A cysteine, followed directly by a proline in a helix, marks this binding site on a peroxiredoxin family protein from an Armatimonadota bacterium. The binder is a helical miniprotein of 85 residues. Every structure here is computed, and every outcome is inferred from those models rather than measured.

Target sequence: MAALEPGSKAPDFALTATDGSTYRLSDLVKNGPVVLFFYKRECPVCQMAAPFMQKFEDAYSGSGFSILGIAQNEKEETIAFAREHGITFPVLLDSNGYKVSKAYGLTAVPTTFLVDSSGTIRHTVVSWSRPGLNAVSEAVAQLTQKPVVPISVEGDGAPDFRPG

Starting binder sequence: QFYYEFFENFSEEDLEEFEENMEEWFEVAREEYSPEEAEELLRQYLFNFLWNKFVFRGEMDPKELDEFYEEEFEEFLELYREENQ

Co-folded model of the target and the binder:
């Protein structure tokens, strides 16, 4: 099994967020690019990555862009993790059978996808990768016509790469 | 060098990946964490690795992994302690 590669059609899904609202990928991409951040609270690399992923929300929200967490934990654990790590973007629950995680071919968490408005995966970043996530941010900036904001820079305490 | 029964169903590639990750986990635990925090970090790394290998492949549900993990983590931790005398 391998994470879906750039150029693949992003599998559609509908999942419930921690606040009870429902999100459907095919509806969101009509408004703009979507970043999907797959994670689990027990993953140390996910714990490190979470505050960096918030930079997507801070930099690019408001232009049709969305970032969604796809969490593999139950609701209450997911709410607690978001509070602990400063996540304010919507987090959806994939804990009942991990169907979306499996459809996307996950081999590790964290895994990040960028889906463009055509529903095509533009980027896949398996594990933590500074150059990978910064490339996603550059693509989002271009697609939203906003200034680019690096997700991670040398000297910020994160490594260039760390397997999840 | 790791006790076998825990990994009986791993492929050669899975075992090699585990050993490479374990070396990095032990280094991070020694160099970046206090002794009080290092063992909890290793618990989280091992749990996450097993989750990726068994839960994503549909071979084990999360509750089954919790039970399996708790029986095996003590042996894994002893390996870390022996290497860091």
């Amino acid at each position: 099994m391998a994470a879906l590669e750039p150029g693949s059609k992003a599998p559609d899904f509908a999942l419930t967020a921690t606040d009870g609202s429902t999100y459907r990928l095919s509806d969101l991409v009509k408004n703009g690019p979507v970043v999907l951040f797959f994670y689990k609270r027990e993953c140390p690399v996910c714990q490190m990555a979470a505050p960096f992923m918030q930079k997507f929300e801070d930099a690019y929200s408001g232009s049709g862009f969305s970032i969604l967490g796809i969490a593999q934990n139950e609701k209450e654990e997911t709410i607690a993790f978001a509070r602990e790590h400063g996540i304010t973007f919507p987090v959806l629950l994939d804990s009942n059978g991990y169907k979306v995680s499996k459809a996307y071919g996950l081999t590790a968490v964290p895994t990040t996808f960028l889906v463009d408005s055509s529903g095509t995966i533009r980027h896949t970043v398996v594990s933590w990768s500074r150059p990978g996530l910064n490339a996603v941010s550059e693509a989002v900036a271009q697609l939203t016509q906003k200034p680019v904001v690096p997700i991670s820079v040398e000297g910020d305490g994160a490594p260039d790469f760390r397997p999840g | 060098q790791f006790y076998y029964e825990f990994f009986e169903n791993f492929s050669e590639e899975d075992l090699e990946e585990f050993e490479e990750n374990m070396e990095e986990w032990f280094e991070v635990a020694r160099e970046e964490y206090s002794p009080e925090e290092a063992e909890e970090l290793l618990r989280q790394y091992l749990f996450n690795f097993l989750w990726n290998k068994f839960v994503f492949r549909g071979e084990m549900d999360p509750k089954e992994l919790d039970e399996f993990y708790e029986e095996e983590f003590e042996e894994f931790l002893e390996l870390y302690r022996e290497e860091n005398q």

Each step mutates the best design so far and is compared with it. Mutated residues always belong to the binder.

## Step 1

Asn48 hydrogen-bonds to target Lys40 and touches Cys43, while the binder's loop residue Phe56 lies against target Gln72 and Leu106 through Val109. What does Asn48Gly + Phe56Leu do?

Predicted affinity falls, and the variant has no reliable placement on the target. Glycine removes a hydrogen-bonding side chain and may loosen the third helix, but its effect cannot be separated from the leucine's.

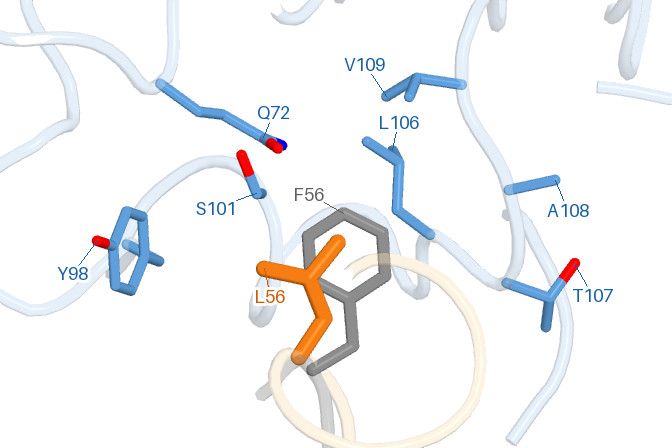
Phe56Leu is overlaid on the earlier pose, with the old side chain gray, the new one orange, and target residues including Gln72, Tyr98 and Leu106 blue. Throughout, dashed lines are the polar contacts of just the one model drawn; some don't hold up in repeat predictions, and the text doesn't count them.

## Step 2

Tyr45 rests on target Pro44, Asn48 on target Cys43, and both Asn52 and Phe56 on target Ala108. How does Tyr45Pro + Asn48Gln + Asn52Thr + Phe56Ala fare?

Predicted affinity drops, with no convincing complex. Proline probably disrupts the third helix, and alanine offers little of phenylalanine's packing surface.

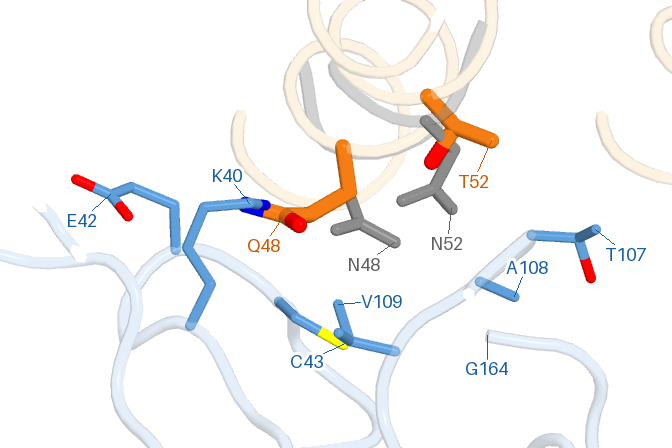
Asn48Gln + Asn52Thr is laid onto the earlier pose near target Lys40, Cys43 and Ala108.

## Step 3

Glu32 forms a salt bridge with target Arg162, while Glu24, Leu41 and Val55 touch target Pro163, Pro44 and Tyr98, respectively. What follows from Glu24Asp + Glu32Gln + Leu41Ile + Val55Ile?

The result is a fall in predicted affinity and an uncertain pose. Each exchange is conservative, but neutral glutamine cannot keep the salt bridge, which is one possible cost.

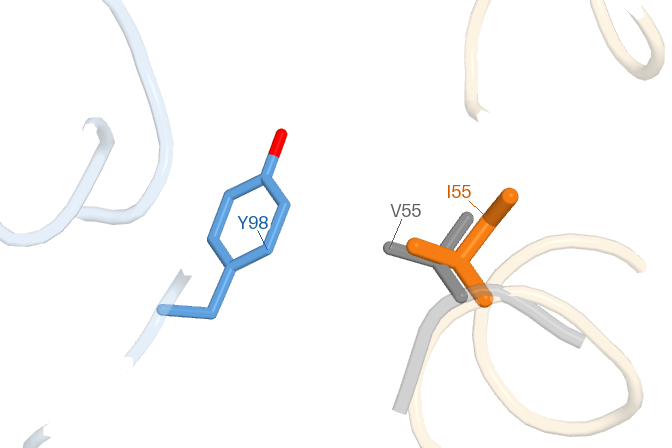
Val55Ile is shown beside target Tyr98.

## Step 4

Asn21 grazes target Pro163, Leu41 meets target Pro44, and Asn52 and Phe56 lie along the target loop around Ala108. What happens with Asn21Gly + Leu41Met + Asn52Arg + Phe56Tyr?

Predicted affinity falls. No dependable pose emerges, though the long arginine may crowd that loop and glycine may weaken the binder's second helix.

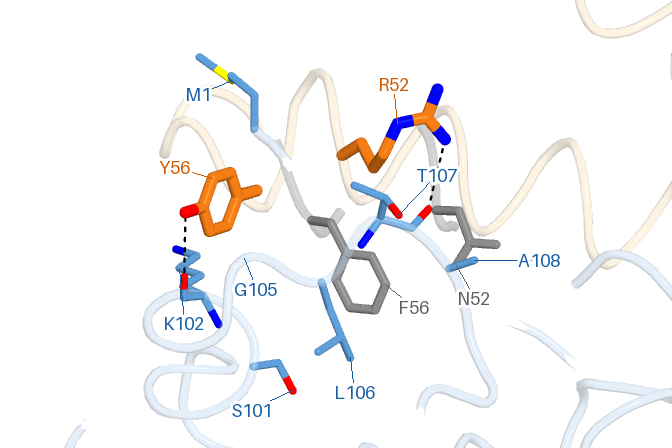
Asn52Arg + Phe56Tyr appears with target Ser101, Lys102 and Gly105 through Ala108.

## Step 5

Val28 only brushes target Arg162, and Asn52 sits against target Ala108. Which way does Val28Phe + Asn52Glu move the prediction?

Affinity is predicted to fall, and the binding geometry is unresolved. The ring may be too bulky, or glutamate may bring an unpaired charge against an uncharged stretch of the target.

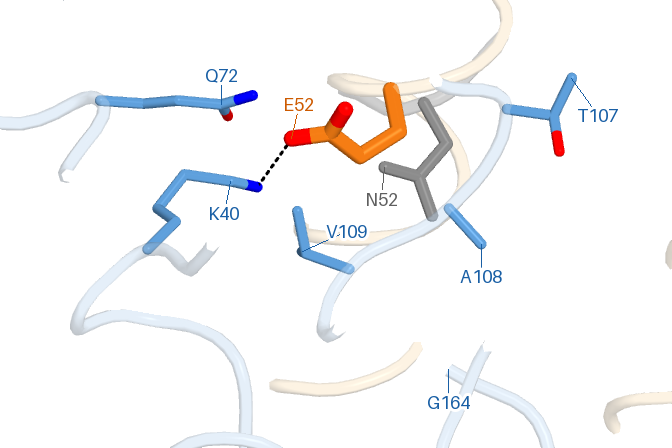
Asn52Glu is drawn among target Lys40, Gln72 and Thr107 through Val109.

## Step 6

Leu41 and Gln44 both contact target Pro44, and the glutamine also hydrogen-bonds to target Gln47. What is the effect of Leu41Ala + Gln44Trp?

This pair lowers predicted affinity and leaves no trustworthy pose. Shrinking one side chain while enlarging its helical neighbor plausibly spoils the fit around the proline.

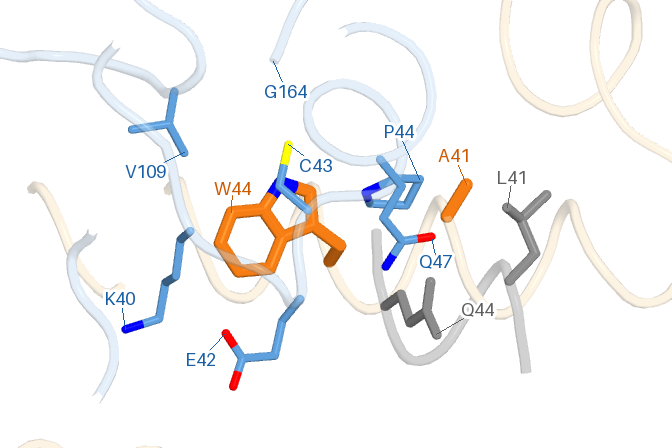
Leu41Ala + Gln44Trp is shown near target Cys43, Pro44 and Gln47.

## Step 7

Glu24 touches target Pro163, Glu32 pairs with target Arg162, Tyr45 leans on target Pro44, and Phe56 covers target Leu106 through Val109. How does Glu24Phe + Glu32Asn + Tyr45Asp + Phe56Trp compare?

Predicted affinity falls, so the starting binder remains the best design so far. Without a credible pose the cause is open, but losing both the salt bridge and the tyrosine ring could contribute.

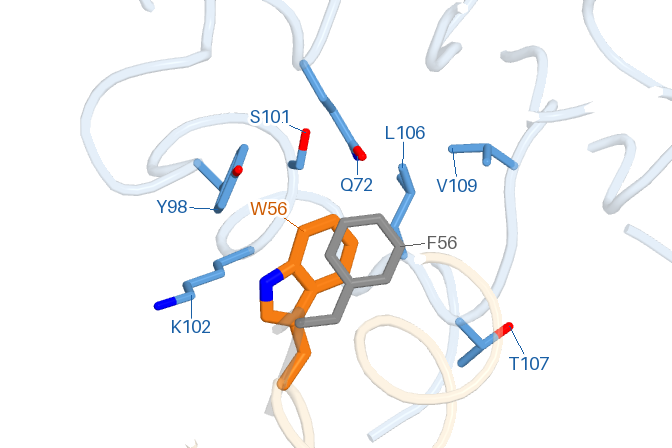
Phe56Trp appears with target Gln72, Tyr98 and Leu106.

## Step 8

Glu24, in the second helix, lies against target Pro163. Trp51, in the third, contacts target Lys40 and Tyr98 and hydrogen-bonds to target Gln72. What comes of Glu24Ile + Trp51Phe?

Predicted affinity rises, and both mutations are carried forward. Ile24 keeps the proline contact, while Phe51 retains the packing without the hydrogen bond. Binder Phe56 shifts from target Thr107 and Ala108 to Tyr98 and Ser101, binder Asn52 reaches target Thr107, and binder Gln44 loses its hydrogen bond. Nonpolar isoleucine may suit the proline, and the smaller ring may let its neighbors settle, but neither mutation is tested alone.

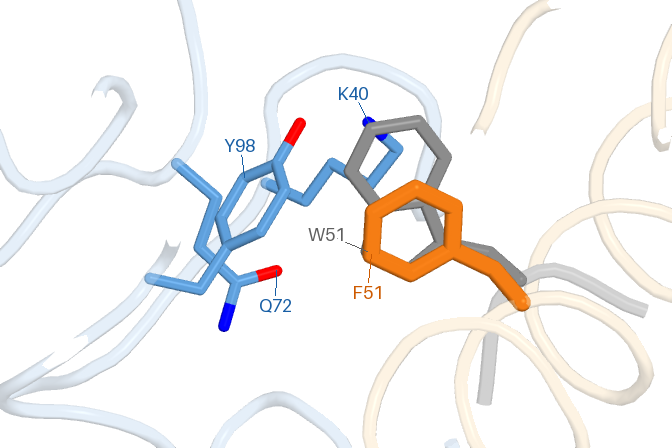
Trp51Phe is shown with target Lys40, Gln72 and Tyr98.

## Step 9

Trp25 skims target Pro163 and Gly164, Glu32 pairs with target Arg162, and Phe51 and Pro62 both touch target Tyr98. What does Trp25Phe + Glu32Ile + Phe51Val + Pro62Tyr bring?

Predicted affinity falls steeply, and the binder cannot be placed with confidence. Isoleucine cannot form the salt bridge, and valine is probably too short to replace the ring at 51.

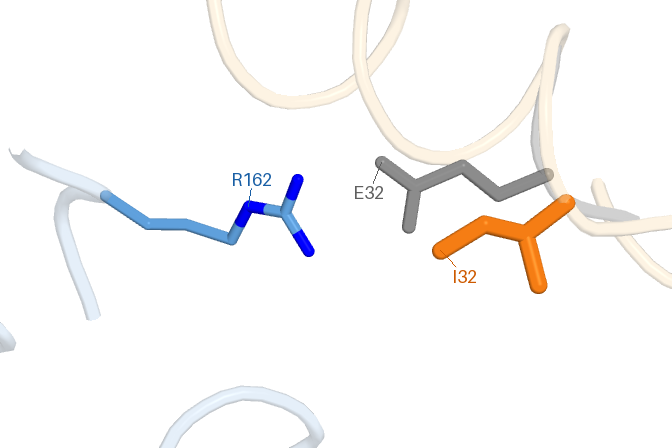
Glu32Ile is superimposed on the earlier pose beside target Arg162.

## Step 10

Ile24 contacts target Pro163, and Tyr45 rests on target Pro44 and Val45. Where does Ile24Thr + Tyr45Phe lead?

It leads to a fall in predicted affinity. Thr24 still reaches target Pro163, but Phe45 keeps only target Pro44, and binder Pro62 leaves target Tyr98. Thinner nonpolar packing is a likely explanation.

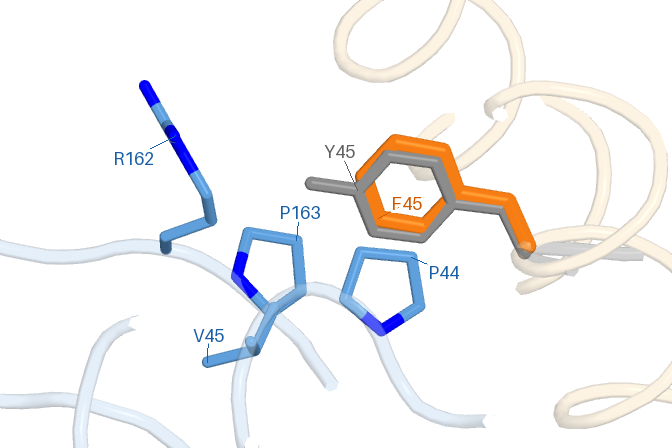
Tyr45Phe is drawn with target Pro44, Val45, Arg162 and Pro163.

## Step 11

Asn48 touches target Cys43, and Phe56 meets target Gln72, Tyr98, Ser101 and Leu106. The binder's loop residues Gly58 and Met60 make no lasting contact. What results from Asn48Thr + Phe56Leu + Gly58Asp + Met60Ile?

Predicted affinity rises sharply, and all four mutations are kept. Thr48 stays against target Cys43 and hydrogen-bonds to its backbone, while Asp58 forms a salt bridge with target Lys102. Leu56 keeps the old contacts except target Gln72, and Ile60 remains off the interface. Binder Trp25 gains target Pro44 as binder Pro62 loses target Tyr98.

The new polar links may drive the gain, though neither is isolated. Leucine's acceptance here suggests that glycine is the larger problem in step 1.

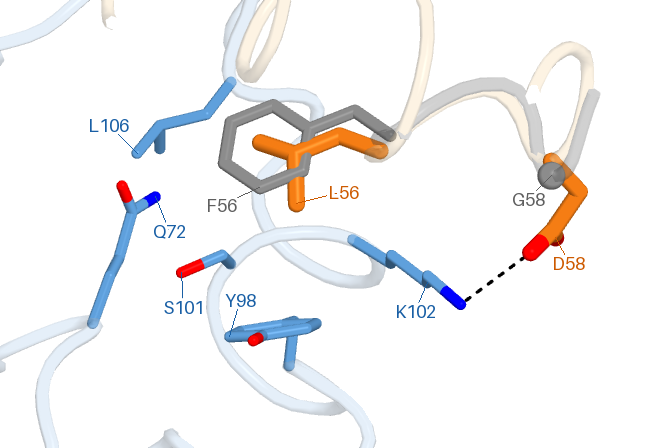
Phe56Leu + Gly58Asp is shown near target Tyr98, Ser101, Lys102 and Leu106.

## Step 12

Asn21 contacts target Pro163, Gln44 meets target Pro44 and Gln47, Phe51 sits among target Lys40, Gln72 and Tyr98, and Lys53 grazes target Thr107. How does Asn21Ile + Gln44His + Phe51Glu + Lys53Pro turn out?

A large fall in predicted affinity follows, with no reliable pose. Glutamate puts a charge where a ring packs, and proline likely distorts the third helix.

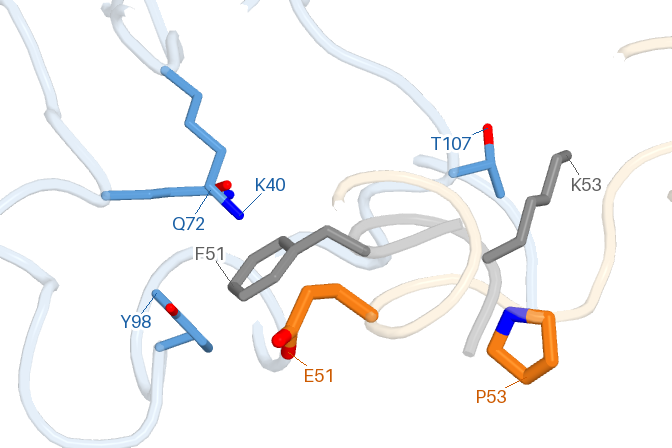
Phe51Glu + Lys53Pro appears with target Lys40, Gln72, Tyr98 and Thr107.

## Step 13

Asn52 now hydrogen-bonds to target Gln72 and touches target Ala108 and Val109. The binder's own Glu72, in the fourth helix, has no stable target contact. What does Asn52Ser + Glu72Val do?

Predicted affinity rises, making this the best design so far. Ser52 only brushes target Leu106 through Val109, but binder Lys53 gains a hydrogen bond to the backbone of target Thr107, and binder Asp58 packs against target Lys102. The small serine may let these neighbors approach, although an indirect effect of Val72 is possible.

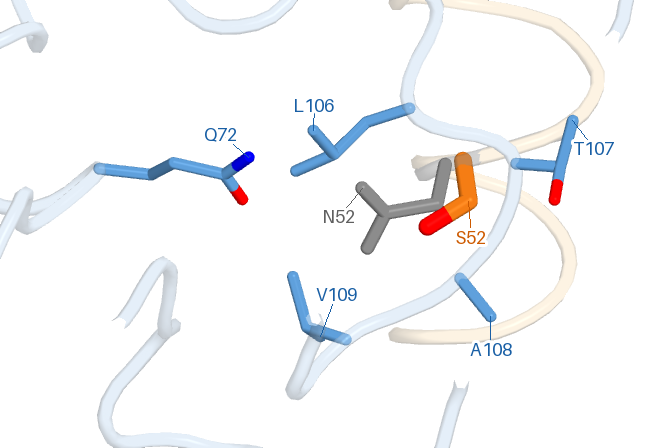
Asn52Ser is shown beside target Gln72 and Leu106 through Val109.

## Step 14

Glu32 holds its salt bridge with target Arg162, and Phe51 lies against target Lys40 and Tyr98. What is expected of Glu32Asp + Phe51Met?

Predicted affinity drops a long way, and the complex is no longer modelled convincingly. Charge and nonpolar character are preserved, which suggests that glutamate's reach, phenylalanine's flat ring, or both matter.

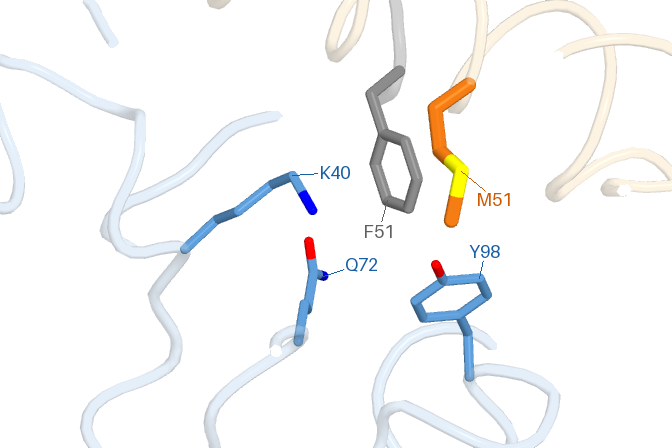
Phe51Met is drawn among target Lys40, Gln72 and Tyr98.

## Step 15

Neither Glu17, in the second helix, nor Arg57, in a loop, touches the target consistently. What happens with Glu17Asp + Arg57Gln?

Predicted affinity holds about level, and the mutations are not kept. Gln57 hydrogen-bonds to the backbone of target Leu106. Binder Tyr45 gains target Pro44 and Val45, while binder Trp25 loses both, along with target Arg162. These gains and losses may cancel.

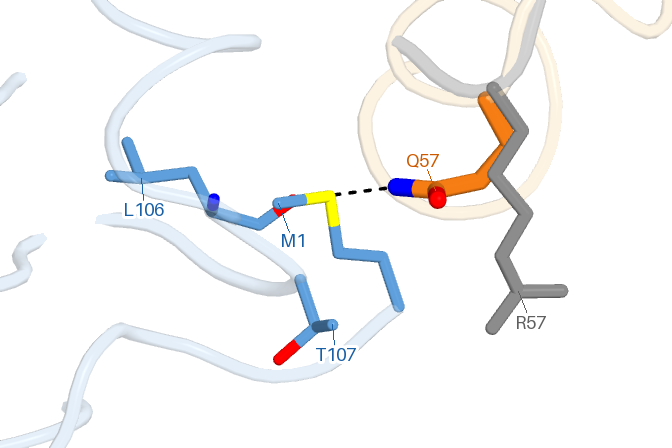
Arg57Gln appears with target Met1, Leu106 and Thr107.

## The overall best design

The design from step 13 is best overall, with predicted affinity far above the start. It carries Glu24Ile + Asn48Thr + Trp51Phe + Asn52Ser + Phe56Leu + Gly58Asp + Met60Ile + Glu72Val.

Final binder sequence: QFYYEFFENFSEEDLEEFEENMEIWFEVAREEYSPEEAEELLRQYLFTFLFSKFVLRDEIDPKELDEFYEEVFEEFLELYREENQ

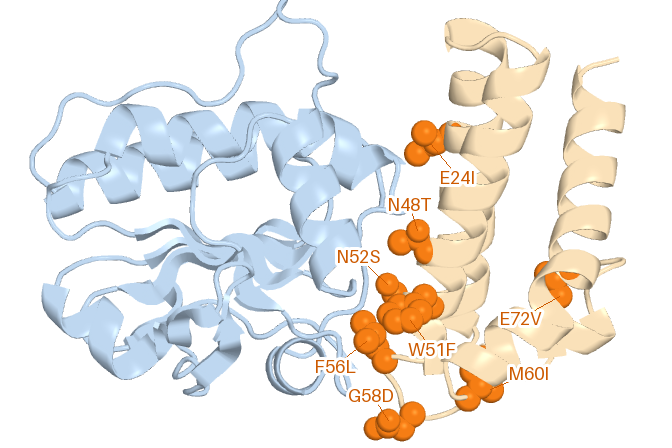
The final complex shows the target in pale blue and the binder in pale orange, with side chains that differ from the start as orange spheres.

## What this target wants

The predictions favor nonpolar packing on target Pro44, Tyr98 and Pro163, supported by polar links. Because mutations always come in groups here, each preference is an inference.

Around target Tyr98, the favored binder has Phe51, backed by nonpolar Val55, Leu56 and Pro62. Nearby, it keeps position 52 small, offers Lys53 to the backbone of target Thr107, and pairs Asp58 with target Lys102. Compact Thr48 suits target Cys43, though only its packing persists in the final model. Binder Trp25, Leu41 and Gln44 surround target Pro44, binder Ile24 and Trp25 meet target Pro163, and the long acidic side chain of binder Glu32 reaches target Arg162.

The predictions disfavor combinations that replace Glu32, remove the aromatic ring at 51, put long charged residues at 52, or introduce glycine or proline into the contacting helices.